The target is NADH dehydrogenase [ubiquinone] 1 alpha subcomplex assembly factor 3 from Pleomorphomonadaceae, or possibly one domain of that protein. The site centers on a helical stretch bearing A112, R115, L116, N118 and V119, flanked by E106 and M108 in strand structure and L87 and E123 in loops.

Target sequence: MKLFGPRGRPLERREQHLPEQVPVDAYGNGGFRFGGMSHRGSILILPSGVHGWAAVTPADITADSLALVLDEAAGLDMLLVGTGNDLVPLKRDAADSLREHGVKHEAMSTGAAVRLFNVMLGERRRFAAALLAVD

The binder is a 119-residue nanobody, numbered sequentially along its chain, which starts as: QVQLVESGGGLVQAGGSLRLSCAASGSTFIILLSGWYRQAPGKQRELVAAISSSGSKEYADSVKGRFTISRDNAKNTVYLQMNSLKPGDTAVYYCNLIARVGGRVKEYWGQGTQVTVSS

This is the structural model for those sequences.
Amino acid sequence: MKLFGPRGRPLERREQHLPEQVPVDAYGNGGFRFGGMSHRGSILILPSGVHGWAAVTPADITADSLALVLDEAAGLDMLLVGTGNDLVPLKRDAADSLREHGVKHEAMSTGAAVRLFNVMLGERRRFAAALLAVD
Amino acid sequence: QVQLVESGGGLVQAGGSLRLSCAASGSTFIILLSGWYRQAPGKQRELVAAISSSGSKEYADSVKGRFTISRDNAKNTVYLQMNSLKPGDTAVYYCNLIARVGGRVKEYWGQGTQVTVSS
């Protein structure tokens, strides 16, 4: 049996660190702790699980760097975007791409995004998070 | 701009109760998340309780059954009822607010109120 996504292509394999969303237990020192593990660098927390994210600065938050979020857009109510130590509004291409896929987003400091995400996860809300690491 | 004013802290004997209040005032804002955090000397600030805009509540394990978070939306005030207080509850308690202000999500902290529980 063949599995196909939209347009008849084989489903694209996804890199996952965990098979589900989990709370973020700690952040800082350039990384995050969750699910009994540590990750250096930024993360995406999607319905499919927690993924490493190559974005380092707010400028790296683009339509291309959010591709995994856009792939899972149908399963999302909201994307929380932690932009580092301070809120940095998303670049136009990123914001436009999210809107075009029906994904609402909220940019804020990474700390605020972690706090909001953890509460929303406890409520079983369909939120994702894109979190830049902070020191 | 939003300002947070905590009140209700103080000195109480073990087994006693206190009610903390945190009133938010300022520019037009929409509250997304309200909460109470505490920090004892030499320790990291930790979550005590949080309440979302939908009314869902979260508590630290150490306070479940003893503390209750609630809010009054008309007054933009969040409360923490603290019963059966223990010396280990001694800390500075901070109100935290995550709110939309002027189309942006911002985080605010109160200045803190001291709670001291004596044996």

All structures and effects here come from computational prediction, with nothing measured in a laboratory. Each mutant is compared with the parent, the best design up to that point.

The first mutant combines L33G and S34T in CDR1 with S56T in CDR2 and is predicted to impair binding severely. In the parent, L33 rests against the target's R115, L116 and V119, S56 hydrogen-bonds to its E123, and S34 has no stable partner. Glycine strips away a hydrophobic side chain, a plausible cost, but the mutant has no reliable pose to confirm this.

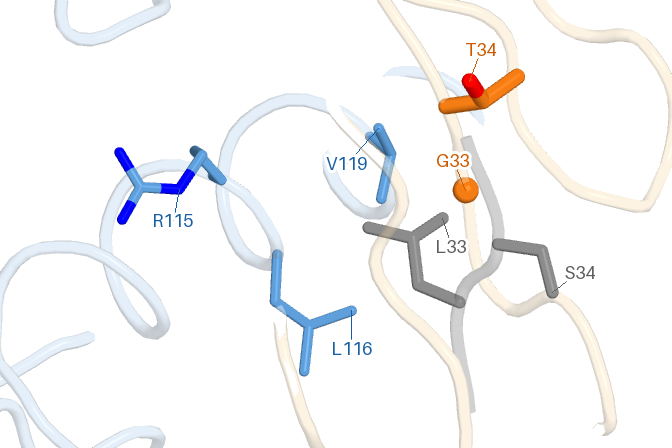
L33G and S34T near target R115, L116 and V119, with old side chains in gray, new ones in orange and target residues in blue. Throughout, dashed lines are the polar contacts of just the one model drawn; the description keeps to bonds found in a majority of the models.

R104I, in CDR3, is predicted to boost binding. Both arginine and isoleucine lie against the target's L87, so the contacts alone do not explain the gain, although a nonpolar side chain may suit a leucine neighbor better. This mutant becomes the parent.

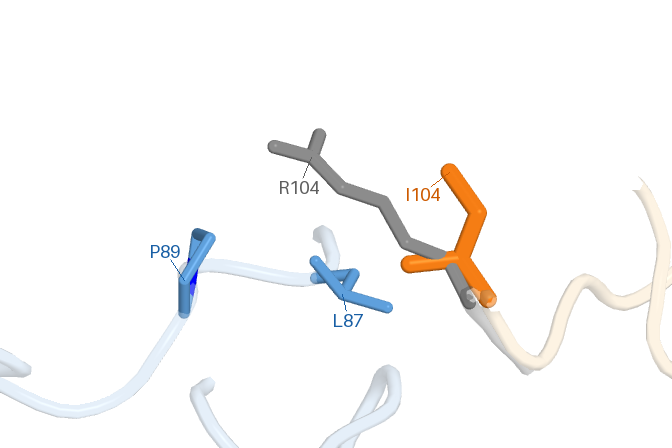
R104I beside target L87 and P89.

Combining L33G with the CDR3 mutations R100E and V101R is predicted to diminish binding sharply, and no dependable pose emerges. Besides losing the leucine, the binder puts an acid where R100 forms a salt bridge with the target's E106, inviting repulsion. V101 has no regular contact to lose.

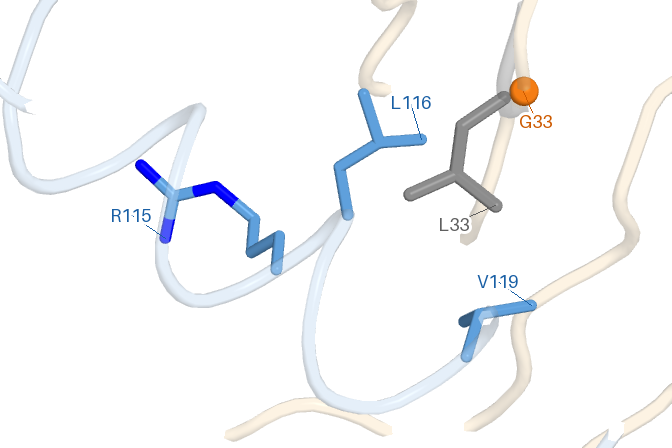
L33G, overlaid on the parent's pose, near target R115, L116 and V119.

S54G, I104V and E107P together are predicted to impair binding greatly. The parent's S54 hydrogen-bonds to target E123, I104 touches L87, and E107 lies on A112 while pairing with R115. Proline removes that charge pair and constrains the CDR3 backbone, but with the pose uncertain, the blame cannot be assigned.

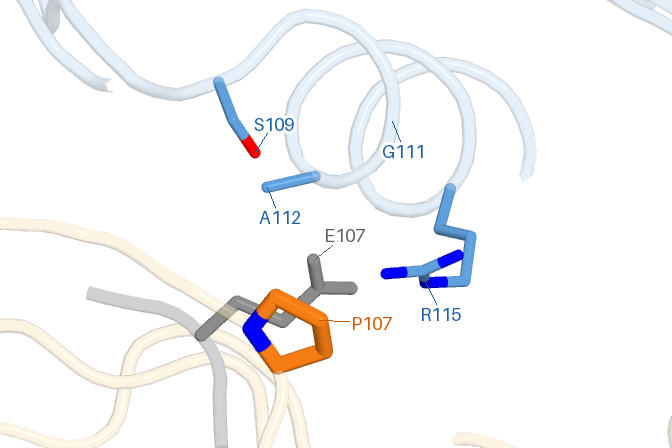
E107P near target S109, G111, A112 and R115.

S54F alone is predicted to diminish binding steeply. The phenyl ring reaches the target's M120, E123 and R125, but serine's hydrogen bond to E123 is gone. Bulk at this charged edge appears a poor substitute for a polar contact.

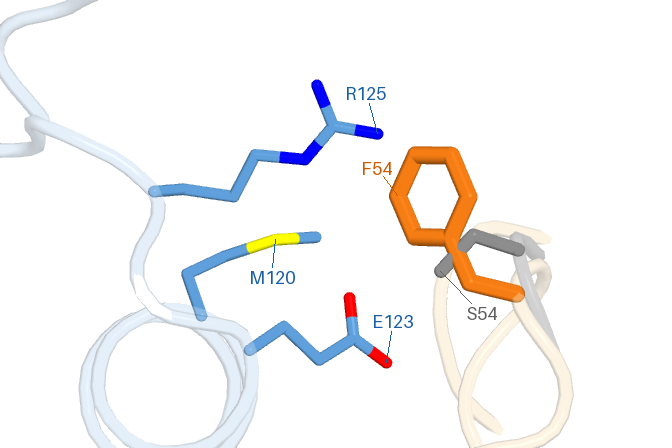
S54F among target M120, E123 and R125.

A mutant carrying L32D, S52G and E58R is predicted to impair binding. Position 32 only grazes target L116 before and after, while glycine gives up the S52 hydrogen bond to E123. R58 reaches the target's P23 and N118, and the binder's framework Y37 gains a hydrogen bond to R115, but I104 leaves L87. The gains apparently fail to cover the losses.

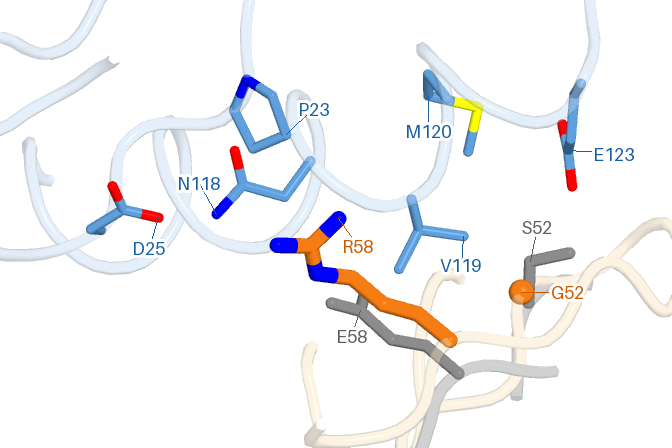
E58R and S52G with target P23, D25, N118, V119, M120 and E123.

The set L32F, L33F and S56N is predicted to diminish binding drastically. L32 only brushes target L116, but L33 already fits against the helix and S56 bonds to E123. Larger residues may crowd these positions, though the mutant's placement is too uncertain to tell.

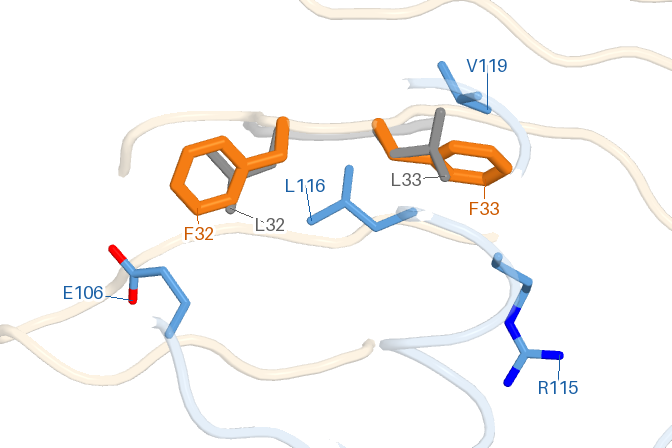
L33F and L32F near target E106, R115, L116 and V119.

With A50R, I98E and R100Q, the changes are predicted to impair binding heavily, leaving no trustworthy pose. Charges replace A50, which has no steady partner, and I98, which covers the target's nonpolar A112. Glutamine also cannot keep the salt bridge to E106.

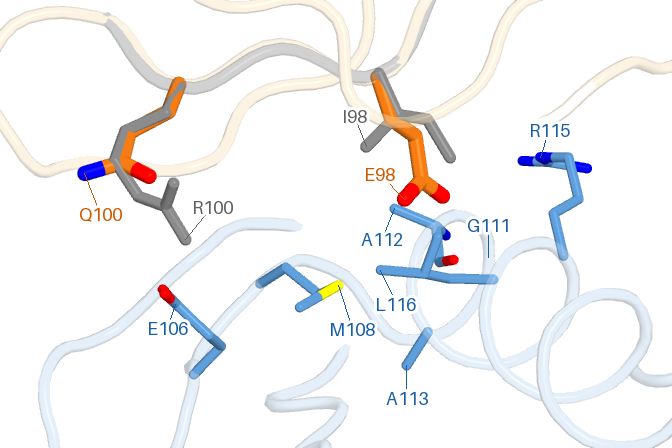
I98E and R100Q, overlaid on the parent's pose, near target E106, M108, A112, R115 and L116.

S52F, I98P and R100D are jointly predicted to diminish binding severely. They alter the residues that hydrogen-bond to target E123, cover A112 and pair with E106, respectively. Any of these could matter, and the prediction settles on no clear arrangement.

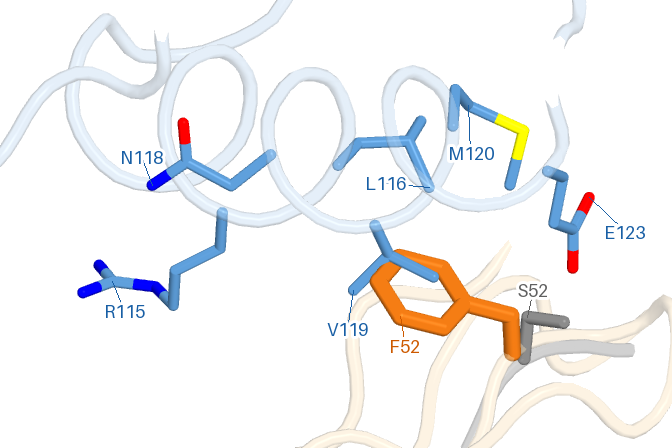
S52F, overlaid on the parent's pose, near target L116, V119, M120 and E123.

Three CDR2 mutations, S54G, S56G and E58I, are predicted to improve binding. Both serine hydroxyls that bond to target E123 disappear, but G54 now bonds to it through the backbone, while G56 only skims the surface. I58 packs against V119, which glutamate merely brushed, and S52 joins it there. The binder's I104 and E107 loosen from L87 and A112. Glycines may let the loop settle closer while isoleucine supplies a nonpolar partner for valine, and all three are carried forward.

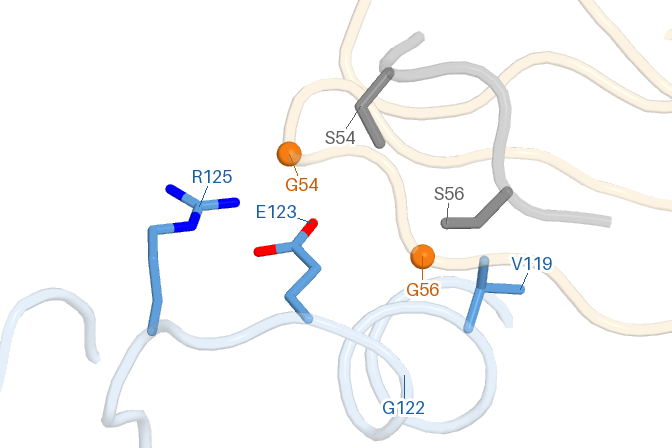
S56G and S54G beside target V119, G122, E123 and R125.

Introducing S52I, G55N and V105W is predicted to impair binding greatly. Tryptophan keeps valine's contact with target M108 and adds a hydrogen bond to E106, but the pose shifts. I52 touches E123 without bonding to it, N55 has no steady partner, and the G54 bond and the I58 contact with V119 are lost. New contacts seem to come at the expense of CDR2's fit.

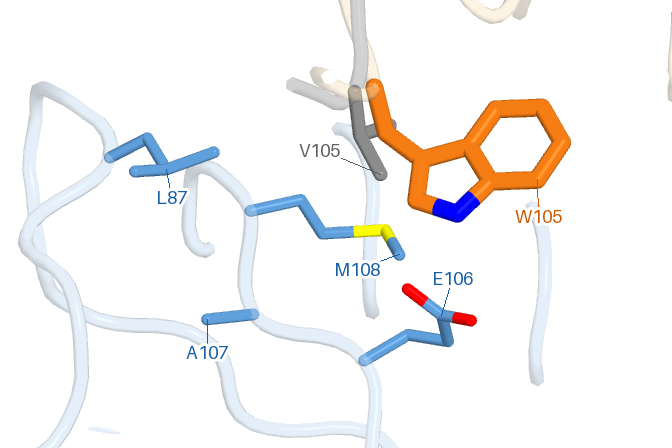
V105W near target L87, E106, A107 and M108.

The combination S52P, I104E and V105L is predicted to diminish binding sharply. Proline removes the hydroxyl that serves target E123, glutamate brings charge near L87, and leucine enlarges the residue against M108. No credible pose is available to separate these effects.

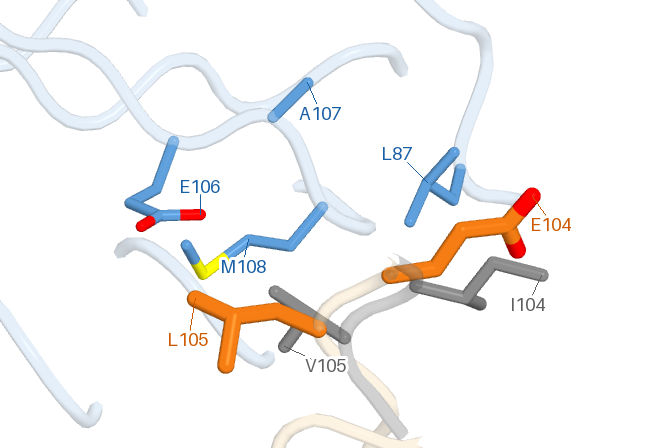
V105L and I104E near target L87, E106, A107 and M108.

I51N, S52D and E107A are together predicted to impair binding profoundly, again without a reliable pose. I51 makes only glancing contact with target V119, but aspartate brings an acid toward E123, and alanine abolishes the salt bridge with R115.

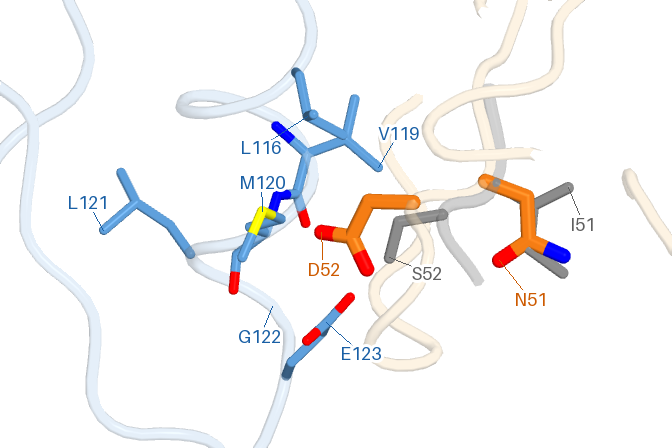
S52D and I51N, overlaid on the parent's pose, near target V119, M120, G122 and E123.

S52D by itself is predicted to diminish binding severely. Serine packs against target V119 and hydrogen-bonds to E123. Aspartate instead touches M120 and pairs with R125, but sits close to the like charge of E123, and the G54 backbone bond is lost too. Repulsion probably outweighs the new salt bridge.

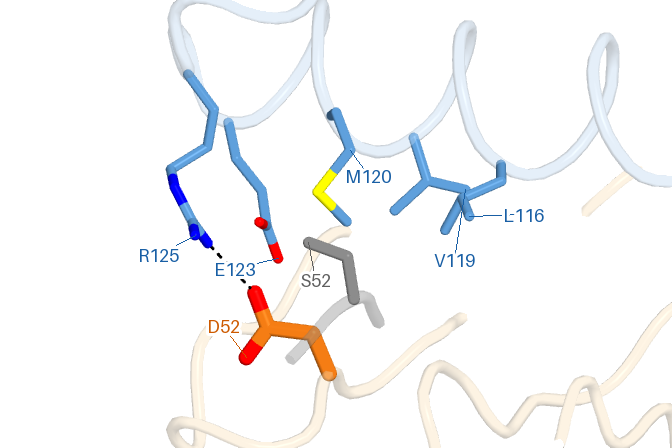
S52D among target L116, V119, M120, E123 and R125.

The CDR2 mutations S53A, G55F and G56A are predicted to impair binding. Positions 53 and 55 lose their faint contact with the target. A56 presses on E123, while the G54 bond to E123 and the S52 contact with V119 vanish. Side chains in place of glycines may hold the loop away from the helix.

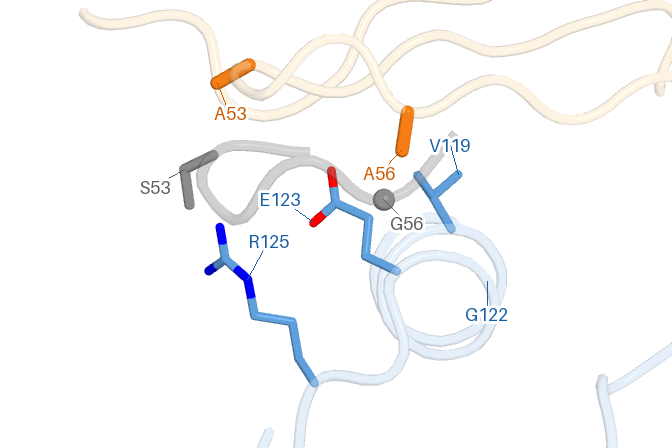
G56A and S53A beside target V119, G122, E123 and R125.

The single mutation E107Y is predicted to diminish binding drastically. The salt bridge with target R115 is lost, and the nanobody adopts a different pose, with tyrosine against the target's M78 and K104 and bonded to the backbone of H105. This suggests that the charge pair helps position the binder.

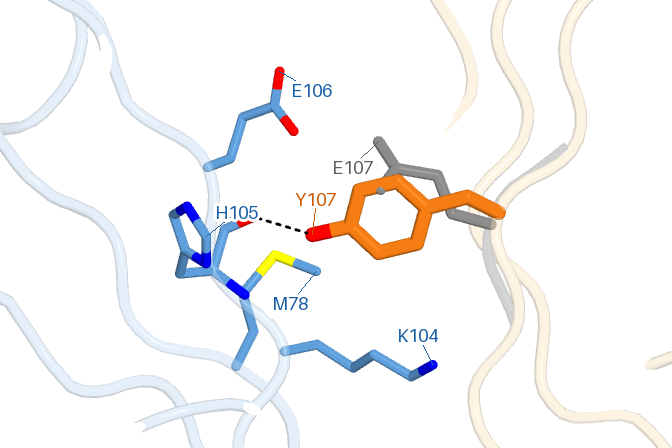
E107Y with target M78, K104, H105 and E106, the old binder overlaid on the new pose.

L32Y, L33A and K57I in combination are predicted to boost binding. Tyrosine retains leucine's contact with target L116 and also packs against and hydrogen-bonds to E106. A33 only brushes the helix, but the binder's A50, I58 and I98 gain contacts with V119, N118 and R115, respectively. Position 57 stays marginal. A smaller residue 33 may allow a closer approach, although no mutation is tested alone. This mutant becomes the parent.

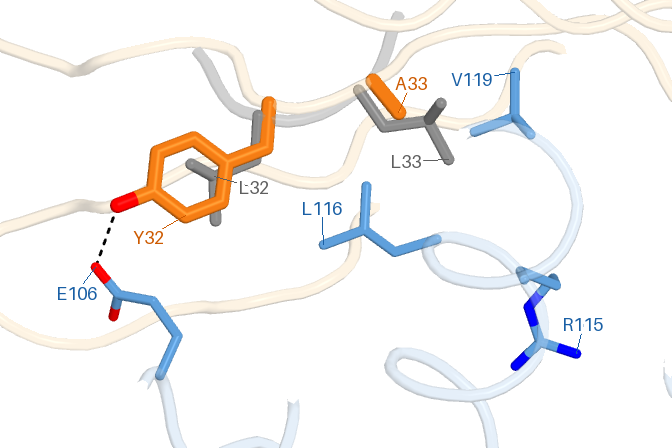
L32Y and L33A near target E106, R115, L116 and V119.

G56F, I58L and I98Y together are predicted to impair binding greatly. F56 meets target G122 and Y98 bonds to the backbone of A112, but position 58 releases V119 and position 98 releases R115. The binder's Y32 also loses its hold on E106 and L116, perhaps because the added bulk disturbs the fit.

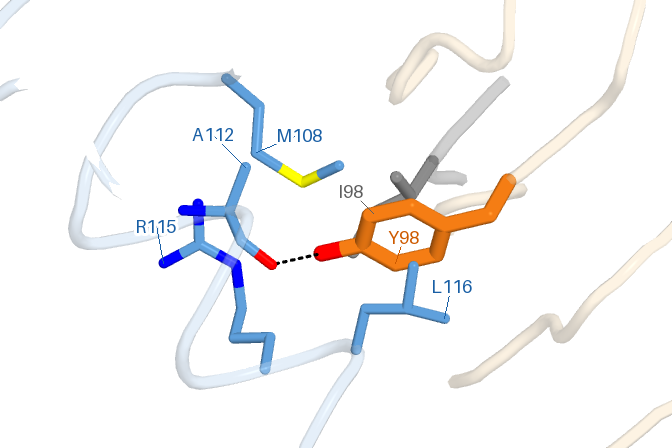
I98Y near target M108, A112, R115 and L116.

The best design overall carries R104I, S54G, S56G, E58I, L32Y, L33A and K57I. It is predicted to bind far better than the starting nanobody, with a confidently modelled interface.

Final sequence: QVQLVESGGGLVQAGGSLRLSCAASGSTFIIYASGWYRQAPGKQRELVAAISSGGGIIYADSVKGRFTISRDNAKNTVYLQMNSLKPGDTAVYYCNLIARVGGIVKEYWGQGTQVTVSS

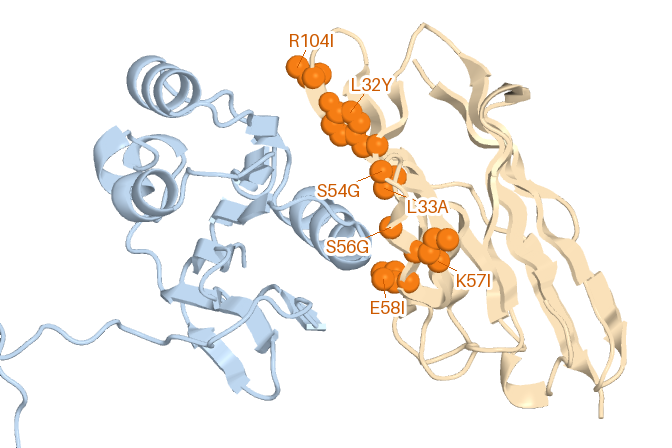
The final complex, with the target in pale blue, the binder in pale orange and side chains that differ from the start as orange spheres.

For this target, the predictions favor close nonpolar packing on the helix, bordered by matched polar contacts. The binder's I98 covers A112, R115 and L116, A50 and I58 meet V119, V105 lies on M108, and framework Y37 and W109 rest against R115. Target R115 calls for an acid at binder position 107, while E106 is served by a base at 100 and a tyrosine at 32. Target E123 suits a small, neutral hydrogen-bond donor at 52 and a glycine-rich CDR2 that offers its backbone at 54. Isoleucine is preferred to arginine at 104, though it makes no firm contact in the final design.

The clearest things to avoid are an acid at 52, a bulky ring at 54 and tyrosine in place of the acid at 107. Combined mutations suggest, less directly, keeping R100 and I98 and leaving the CDR2 glycines small. Throughout, a new contact is favored only when the binder's fit along the helix survives.